# Minibinder variants against a nucleotidyl transferase domain-containing protein

The starting design was an 81-residue minibinder that sat with its first two helices against a nucleotidyl transferase domain-containing protein from Alphaproteobacteria. All structures and outcomes here were computed, not measured, and real binding may differ.

Target sequence: MNSINEAMIFAAGFGKRMLPLTRKTPKPLLKINNKSIITYQIERLIELKFQNILVNGHHLFDELNHQLKIYSPFVKVIYEEEILETGGGLLNSIKQKMFKNLKSPKLLINGDIFWREKKNCPIETIINNWTKKMDLLLVLKEKNNFLGYNGKGDFSLENKNEKISRLLKTTRNNYVFTGLQIINPNILDDSKKKFSLREVFLRSIVKKKIYGFIDNNDWYHISNTDDLKEINKIF

Starting design: MTDAQKQQLRNEMKELLATRINDAAGLQVMFSVMRQFEERDDAEKTFDDVIRQIEAFRGAHPGSPAGDLLLDLVGRARARV

Co-folded model of the target and the binder:
Amino acid sequence: MNSINEAMIFAAGFGKRMLPLTRKTPKPLLKINNKSIITYQIERLIELKFQNILVNGHHLFDELNHQLKIYSPFVKVIYEEEILETGGGLLNSIKQKMFKNLKSPKLLINGDIFWREKKNCPIETIINNWTKKMDLLLVLKEKNNFLGYNGKGDFSLENKNEKISRLLKTTRNNYVFTGLQIINPNILDDSKKKFSLREVFLRSIVKKKIYGFIDNNDWYHISNTDDLKEINKIF
Amino acid sequence: MTDAQKQQLRNEMKELLATRINDAAGLQVMFSVMRQFEERDDAEKTFDDVIRQIEAFRGAHPGSPAGDLLLDLVGRARARV
Repeated sequence: MNSINEAMIFAAGFGKRMLPLTRKTPKPLLKINNKSIITYQIERLIELKFQNILVNGHHLFDELNHQLKIYSPFVKVIYEEEILETGGGLLNSIKQKMFKNLKSPKLLINGDIFWREKKNCPIETIINNWTKKMDLLLVLKEKNNFLGYNGKGDFSLENKNEKISRLLKTTRNNYVFTGLQIINPNILDDSKKKFSLREVFLRSIVKKKIYGFIDNNDWYHISNTDDLKEINKIF
Repeated sequence: MTDAQKQQLRNEMKELLATRINDAAGLQVMFSVMRQFEERDDAEKTFDDVIRQIEAFRGAHPGSPAGDLLLDLVGRARARV
């Protein structure tokens, strides 16, 4: 029985590529169709009966905290005095005992990612495919189908014919991490205060315990103000 | 609306969310109503707009309990202002 009902949304970044919009507004509070990016995520999690939703903040924390207080007590906002990155932020929340079950798998969402659901919810899909053999399960999109994405990709798949595949890094990596994942928090190395989960991804590739699946919903890469404008024309 | 009136409305809506509204469409309209009262400054116009929104929702989603529940709650909140 899958008991994943606690989440963390990462919202502590500066959003520098979205300047000047992010001078006064944290990137997760920027709006698509008059609704902030993080609000889409939070409301979907509440609909899915998540019992605890943590949001970390640093840049423009007071605005973030103010805007999210309507979701209390479902959402708790955690101030970070310094940038800890995604891994450090998760570890900090664990050390502060902000989760009801410190050792259970956690759903993690980057606070600036946006998707449009066609047939199924990617959060439900990732929860339903998590198994105890995994350290990490990542939602992926093929780079050529990731709207607005112009990068080189993050991962390749060990077996393209499987629904859930182990992840590799090779000379050609055609799949992009969307920013939606499940982690076994017990794999975190607590000797570092500040670190990215991408370091954990690389170590988990070596251990053969990081998995992913390709999501067929529309995913939008938002890296600058023009991307946001183009998305708002559609909605 | 005073801060106290906003807080009372907020508490009433959260109770309704916790106990009575579980359908996706009902949750969506409830969140929209909650956001409007938090974000907008003009209480009279907000009540007018929200009531029209709830009435339209009730017509489109007659099987959802949210329409009647929200209309009653918002109407009582308006009467207190």

On binder helix 1, Lys14 lay against target Ile70 and Leu17 against target Phe74, while Asn22 in the following loop hydrogen-bonded to target Lys49. On helix 2, Leu27 met target Glu47, Phe31 sat among target Glu43, Ile46 and Tyr71, and Glu38 rested on target Ile70. Binder Arg35 formed a salt bridge with target Glu43 and lay against target Thr39 and the like-charged Lys35. Each step applied replacements to the best design so far.

1. With Lys14Thr + Met34Val, predicted binding deteriorated. Binder Lys14 had rested on target Ile70 and Met34 had grazed it, but the variant could not be placed reliably. Both new side chains are shorter and β-branched, which may have cost reach or helix stability. The starting design was kept.

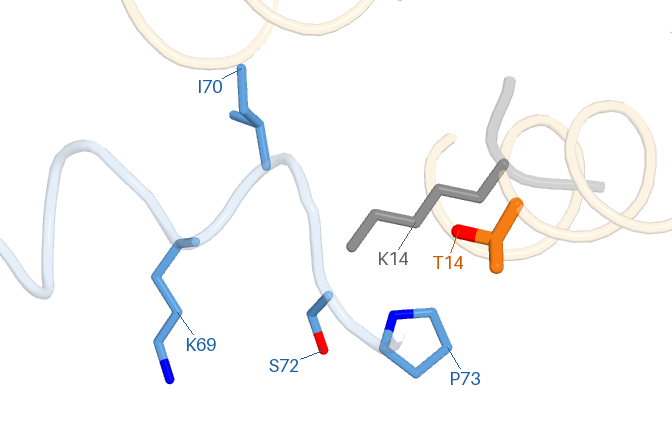
Lys14Thr near target Lys69, Ile70, Ser72 and Pro73, with the old side chain gray, the new one orange and target residues blue. In every panel, a dashed line is a polar contact in that particular model; only those that persist from model to model count as bonds in the text.

2. After Arg10Ser + Lys14Leu + Ala24Arg, the binder was predicted to hold the target far more tightly than the starting design. Ser10 brushed target Ile70, where arginine had made no lasting contact. Leu14 traded target Ile70 for Tyr71 and Phe74, aromatic partners suited to a nonpolar side chain. Ala24 had only skimmed target Glu47, whereas Arg24 formed salt bridges with target Glu47 and Glu117, despite lying against the positive target Arg44. Binder Leu17 also gained contact with target Ile46, and binder Arg35 lost target Thr39. No replacement could be credited alone, and all three were carried forward.

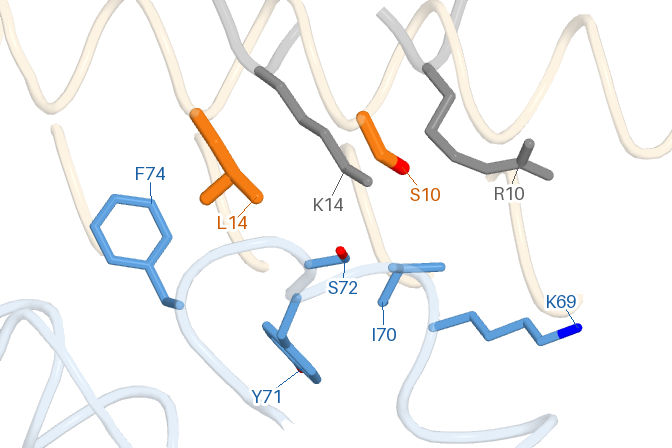
Lys14Leu and Arg10Ser with target Ile70, Tyr71 and Phe74.

3. When Phe31Gln was introduced, modelled binding weakened sharply. The ring had rested against target Glu43, Ile46 and Tyr71, and with glutamine no dependable arrangement emerged. A polar amide was probably a poor cover for the nonpolar surfaces of Ile46 and Tyr71.

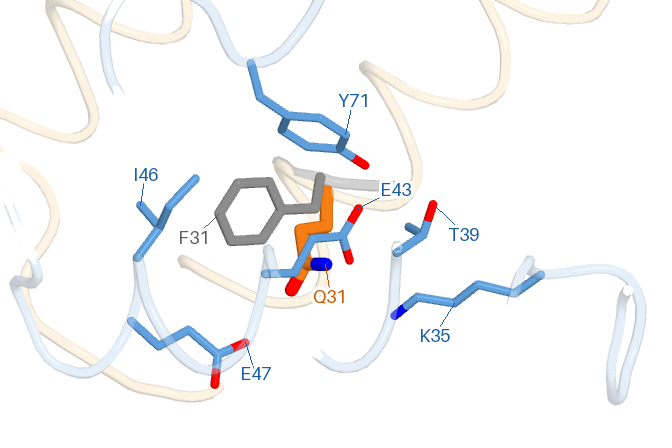
Phe31Gln, laid onto the earlier design's pose, with target Glu43, Ile46, Glu47 and Tyr71.

4. For Leu14Val + Phe31Tyr, the result was a large drop in predicted binding. Leu14 had contacted target Tyr71 and Phe74, beside the Phe31 site, but the variant's placement was uncertain. Valine may have fallen short of those rings, or the tyrosine hydroxyl may have been costly to bury.

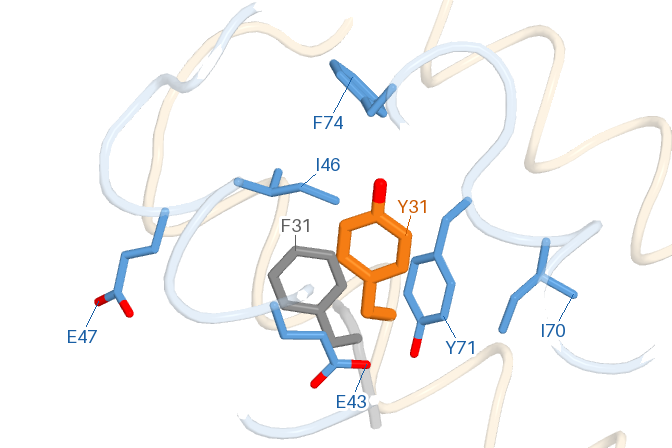
Phe31Tyr among target Glu43, Ile46, Glu47 and Tyr71.

5. After Ser10Phe, the binder was expected to hold on more loosely than the best design so far. Serine and phenylalanine both made only glancing contact with target Ile70, so the large ring added no real packing. The contacts did not explain the loss.

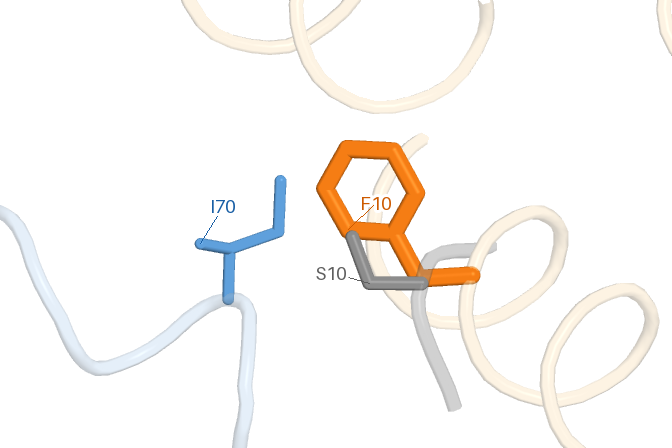
Ser10Phe beside target Ile70.

6. Introducing Ser10Ile + Arg24Lys weakened computed binding greatly. Ser10 had brushed target Ile70 and Arg24 had paired with target Glu47 and Glu117, while the variant had no trustworthy position. Lysine keeps the charge but lacks the broad guanidinium group that may have let arginine span both glutamates. Isoleucine could also have contributed.

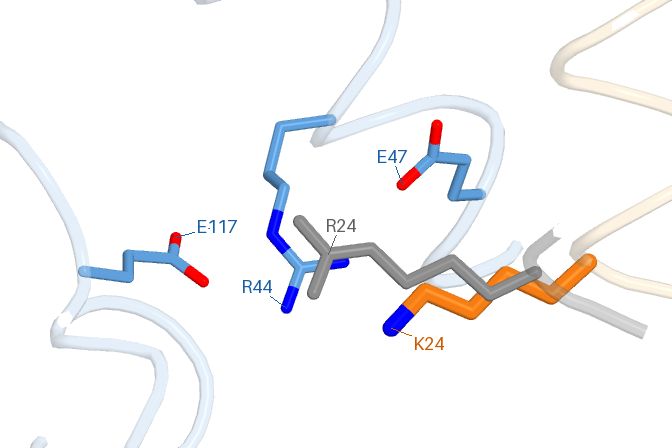
Arg24Lys with target Arg44, Glu47 and Glu117.

7. With Arg24Lys + Phe31Lys + Met34Ile, predicted binding deteriorated severely. The step altered the salt-bridge partner of target Glu47 and Glu117, the ring against target Ile46 and Tyr71, and a light contact with target Ile70. No reliable complex resulted, and the loss could not be divided among the replacements.

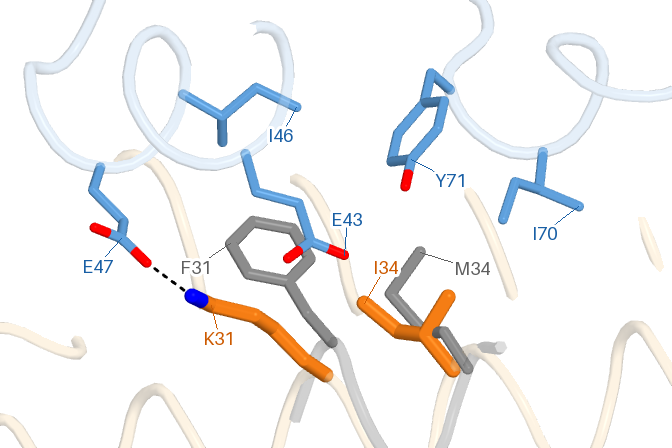
Phe31Lys and Met34Ile with target Glu43, Ile46, Ile70 and Tyr71.

8. After Leu27Val, the modelled hold was looser than that of the best design so far. Valine still lay against target Glu47, and binder Leu17 gained a backbone hydrogen bond to target Lys49, so the contacts offered no clear cause. Valine's shorter reach or lower helix propensity may have mattered.

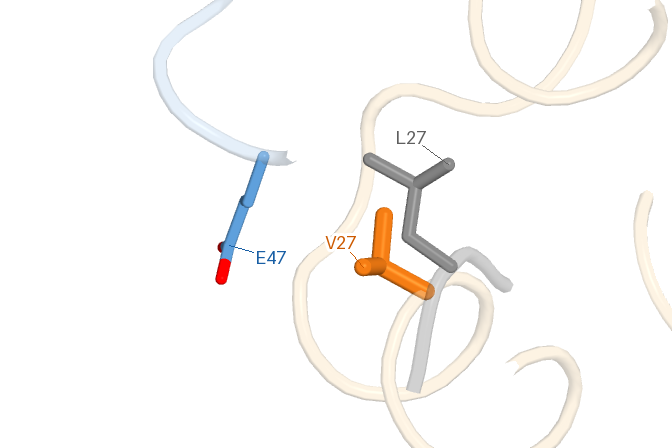
Leu27Val beside target Glu47.

9. When Phe31Lys was introduced alone, predicted binding became far weaker. Without the ring against target Glu43, Ile46 and Tyr71, the binder could not be positioned with confidence. Any attraction to the nearby target glutamates apparently failed to make up for the aromatic packing. This replacement alone could have accounted for step 7.

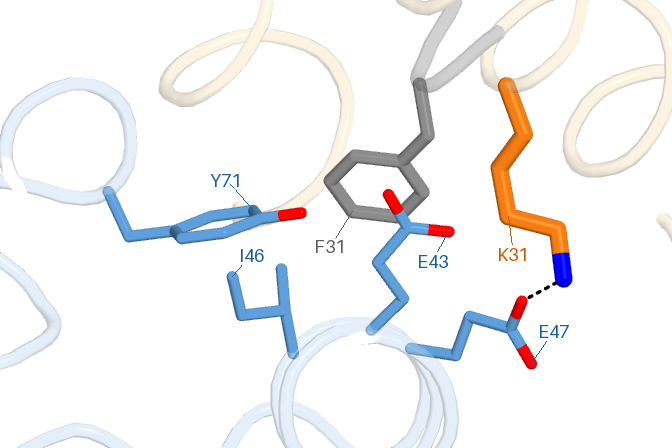
Phe31Lys with target Glu43, Ile46, Glu47 and Tyr71.

10. For Glu38Ala, the result was a large improvement in predicted binding. Both side chains rested on target Ile70, so a change of partner was not the explanation. Alanine may have spared the cost of stripping water from a carboxylate beside a nonpolar residue, and it also favors helices. Ala38 was carried forward.

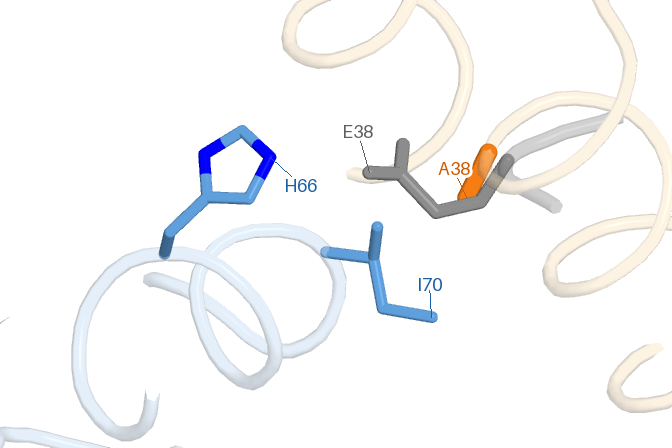
Glu38Ala with target His66 and Ile70.

11. After Leu14Lys, the binder was predicted to hold on about as tightly as the best design so far. Leucine's packing against target Tyr71 and Phe74 gave way to hydrogen bonds with the backbone of target Ile70 and Ser72, while binder Leu17 picked up Phe74. Binder Gln7 lost its hydrogen bond to the target Lys69 backbone, and binder Ser10 and Met34 lost their packing against target Ile70 and Tyr71, respectively. Gains and losses seemingly balanced, and Leu14 stayed.

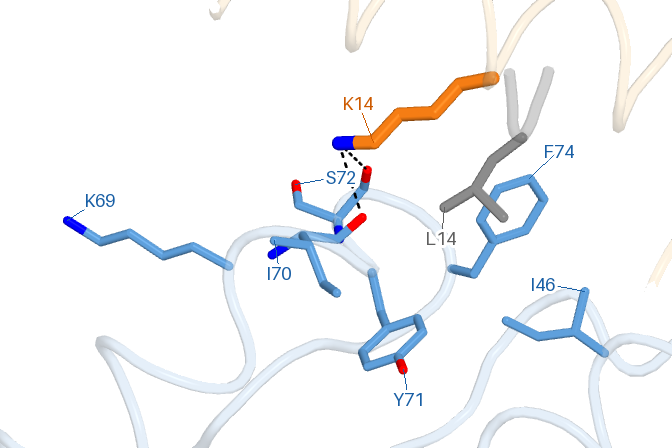
Leu14Lys with target Ile70, Tyr71, Ser72 and Phe74.

12. Introducing Asn11Gln + Phe31Trp weakened modelled binding sharply. Position 11 skimmed target Ser72 and Pro73 before and after. Trp31 kept phenylalanine's contacts with target Glu43, Ile46, Glu47 and Tyr71 and added a hydrogen bond to Glu47. Elsewhere, binder Leu17 gained a backbone hydrogen bond to target Lys49, and Met34 replaced Ser10 against target Ile70, but binder Gln7 and Asn22 lost their hydrogen bonds to target Lys69 and Lys49. The larger ring may have shifted the binder, although its effect was not isolated.

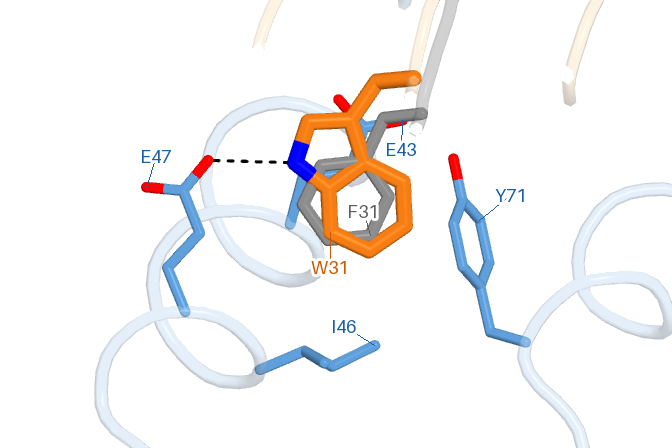
Phe31Trp with target Glu43, Ile46, Glu47 and Tyr71.

13. With Asp3Asn + Leu27Val + Arg35Leu, predicted binding fell steeply, and the binder's position became uncertain. Asp3 had made no lasting contact, and valine at position 27, beside target Glu47, had already fared poorly. Leucine at binder position 35 removed a like charge near target Lys35 but could not form the salt bridge to target Glu43, which may have deepened the loss.

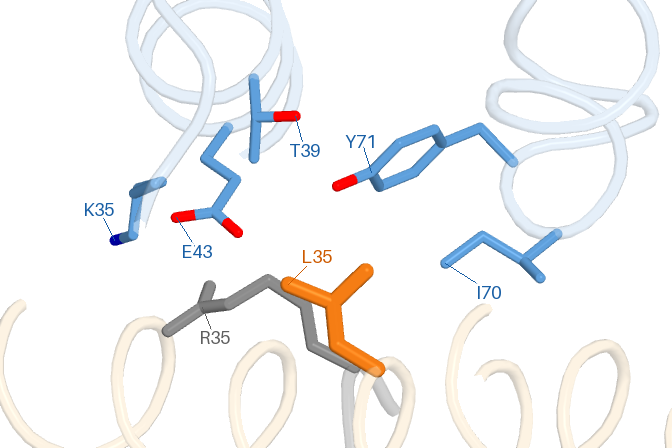
Binder Arg35Leu with target Lys35, Thr39 and Glu43.

14. After Phe31Leu + Met34Ala + Arg35Lys, the expected hold was far looser than that of the best design so far. Phe31 and Met34 had shared target Tyr71, and Arg35 had paired with target Glu43. The variant gave no dependable complex, plausibly because shrinking neighboring side chains left too little of helix 2 touching the target.

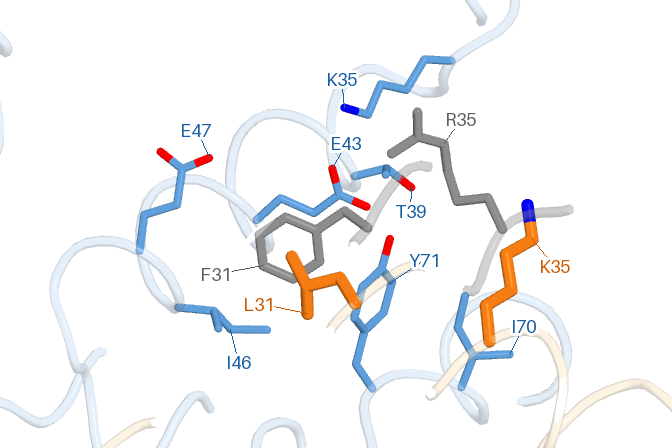
Binder Phe31Leu and Arg35Lys with target Lys35, Glu43, Ile46 and Tyr71.

15. When Glu15Tyr + Leu17Ala was introduced, predicted binding improved. Glu15 had lain against target Pro73, whereas Tyr15 found no stable partner. Leu17 by then had no consistent contact, but Ala17 made a backbone hydrogen bond to target Lys49, and binder Ala18 settled against target Phe74. The smaller residue may have let the end of helix 1 approach more closely, though neither replacement was tested alone. Both were kept.

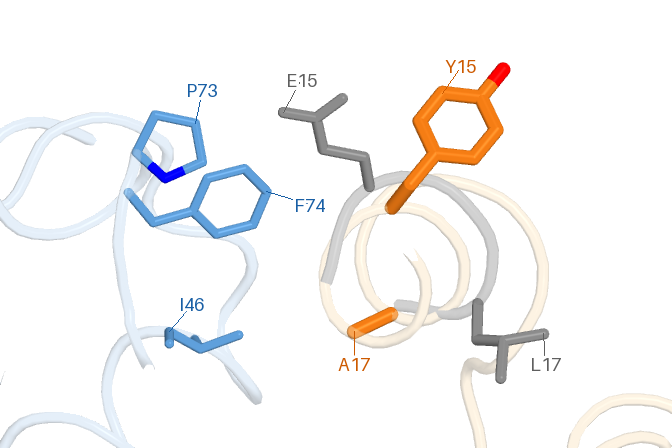
Leu17Ala and Glu15Tyr with target Ile46, Pro73 and Phe74.

The best design overall carried Arg10Ser + Lys14Leu + Glu15Tyr + Leu17Ala + Ala24Arg + Glu38Ala. Its interface was modelled with confidence, and it was predicted to bind far better than the start.

Final design: MTDAQKQQLSNEMLYLAATRINDRAGLQVMFSVMRQFAERDDAEKTFDDVIRQIEAFRGAHPGSPAGDLLLDLVGRARARV

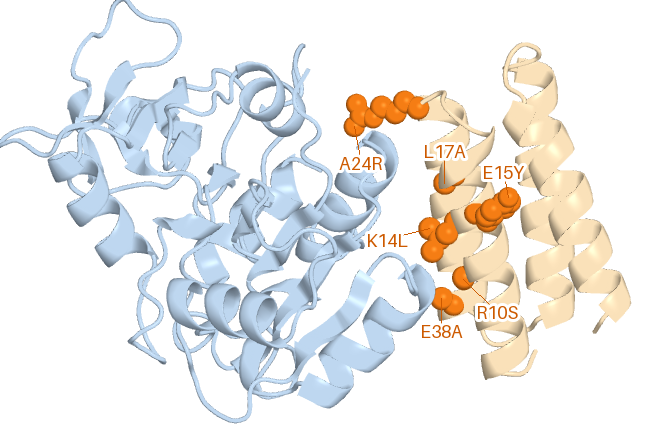
The final complex, with the target pale blue, the binder pale orange and side chains that differ from the start as orange spheres.

The predictions favored a nonpolar center with polar contacts around it. At the center, binder Phe31 covered target Glu43, Ile46, Glu47 and Tyr71, supported by Leu27 and Met34. Small residues suited the surface around target Ile70: alanine did much better than glutamate at binder position 38, and serine better than phenylalanine at 10. Binder Leu14 met target Ile46, Tyr71 and Phe74, although lysine served about equally well through hydrogen bonds.

Around that center, the favored design paired Arg24 with target Glu47 and Glu117, and Arg35 with target Glu43, though neither arginine was tested in isolation. Target Lys49 was hydrogen-bonded by binder Asn22 and the backbones of Ala17 and Ile21. The predictions argued most strongly against replacing Phe31, since every variant that did so fared far worse. They also disfavored valine at 27 and, less certainly because other replacements came along, β-branched residues at 10, 14 and 34.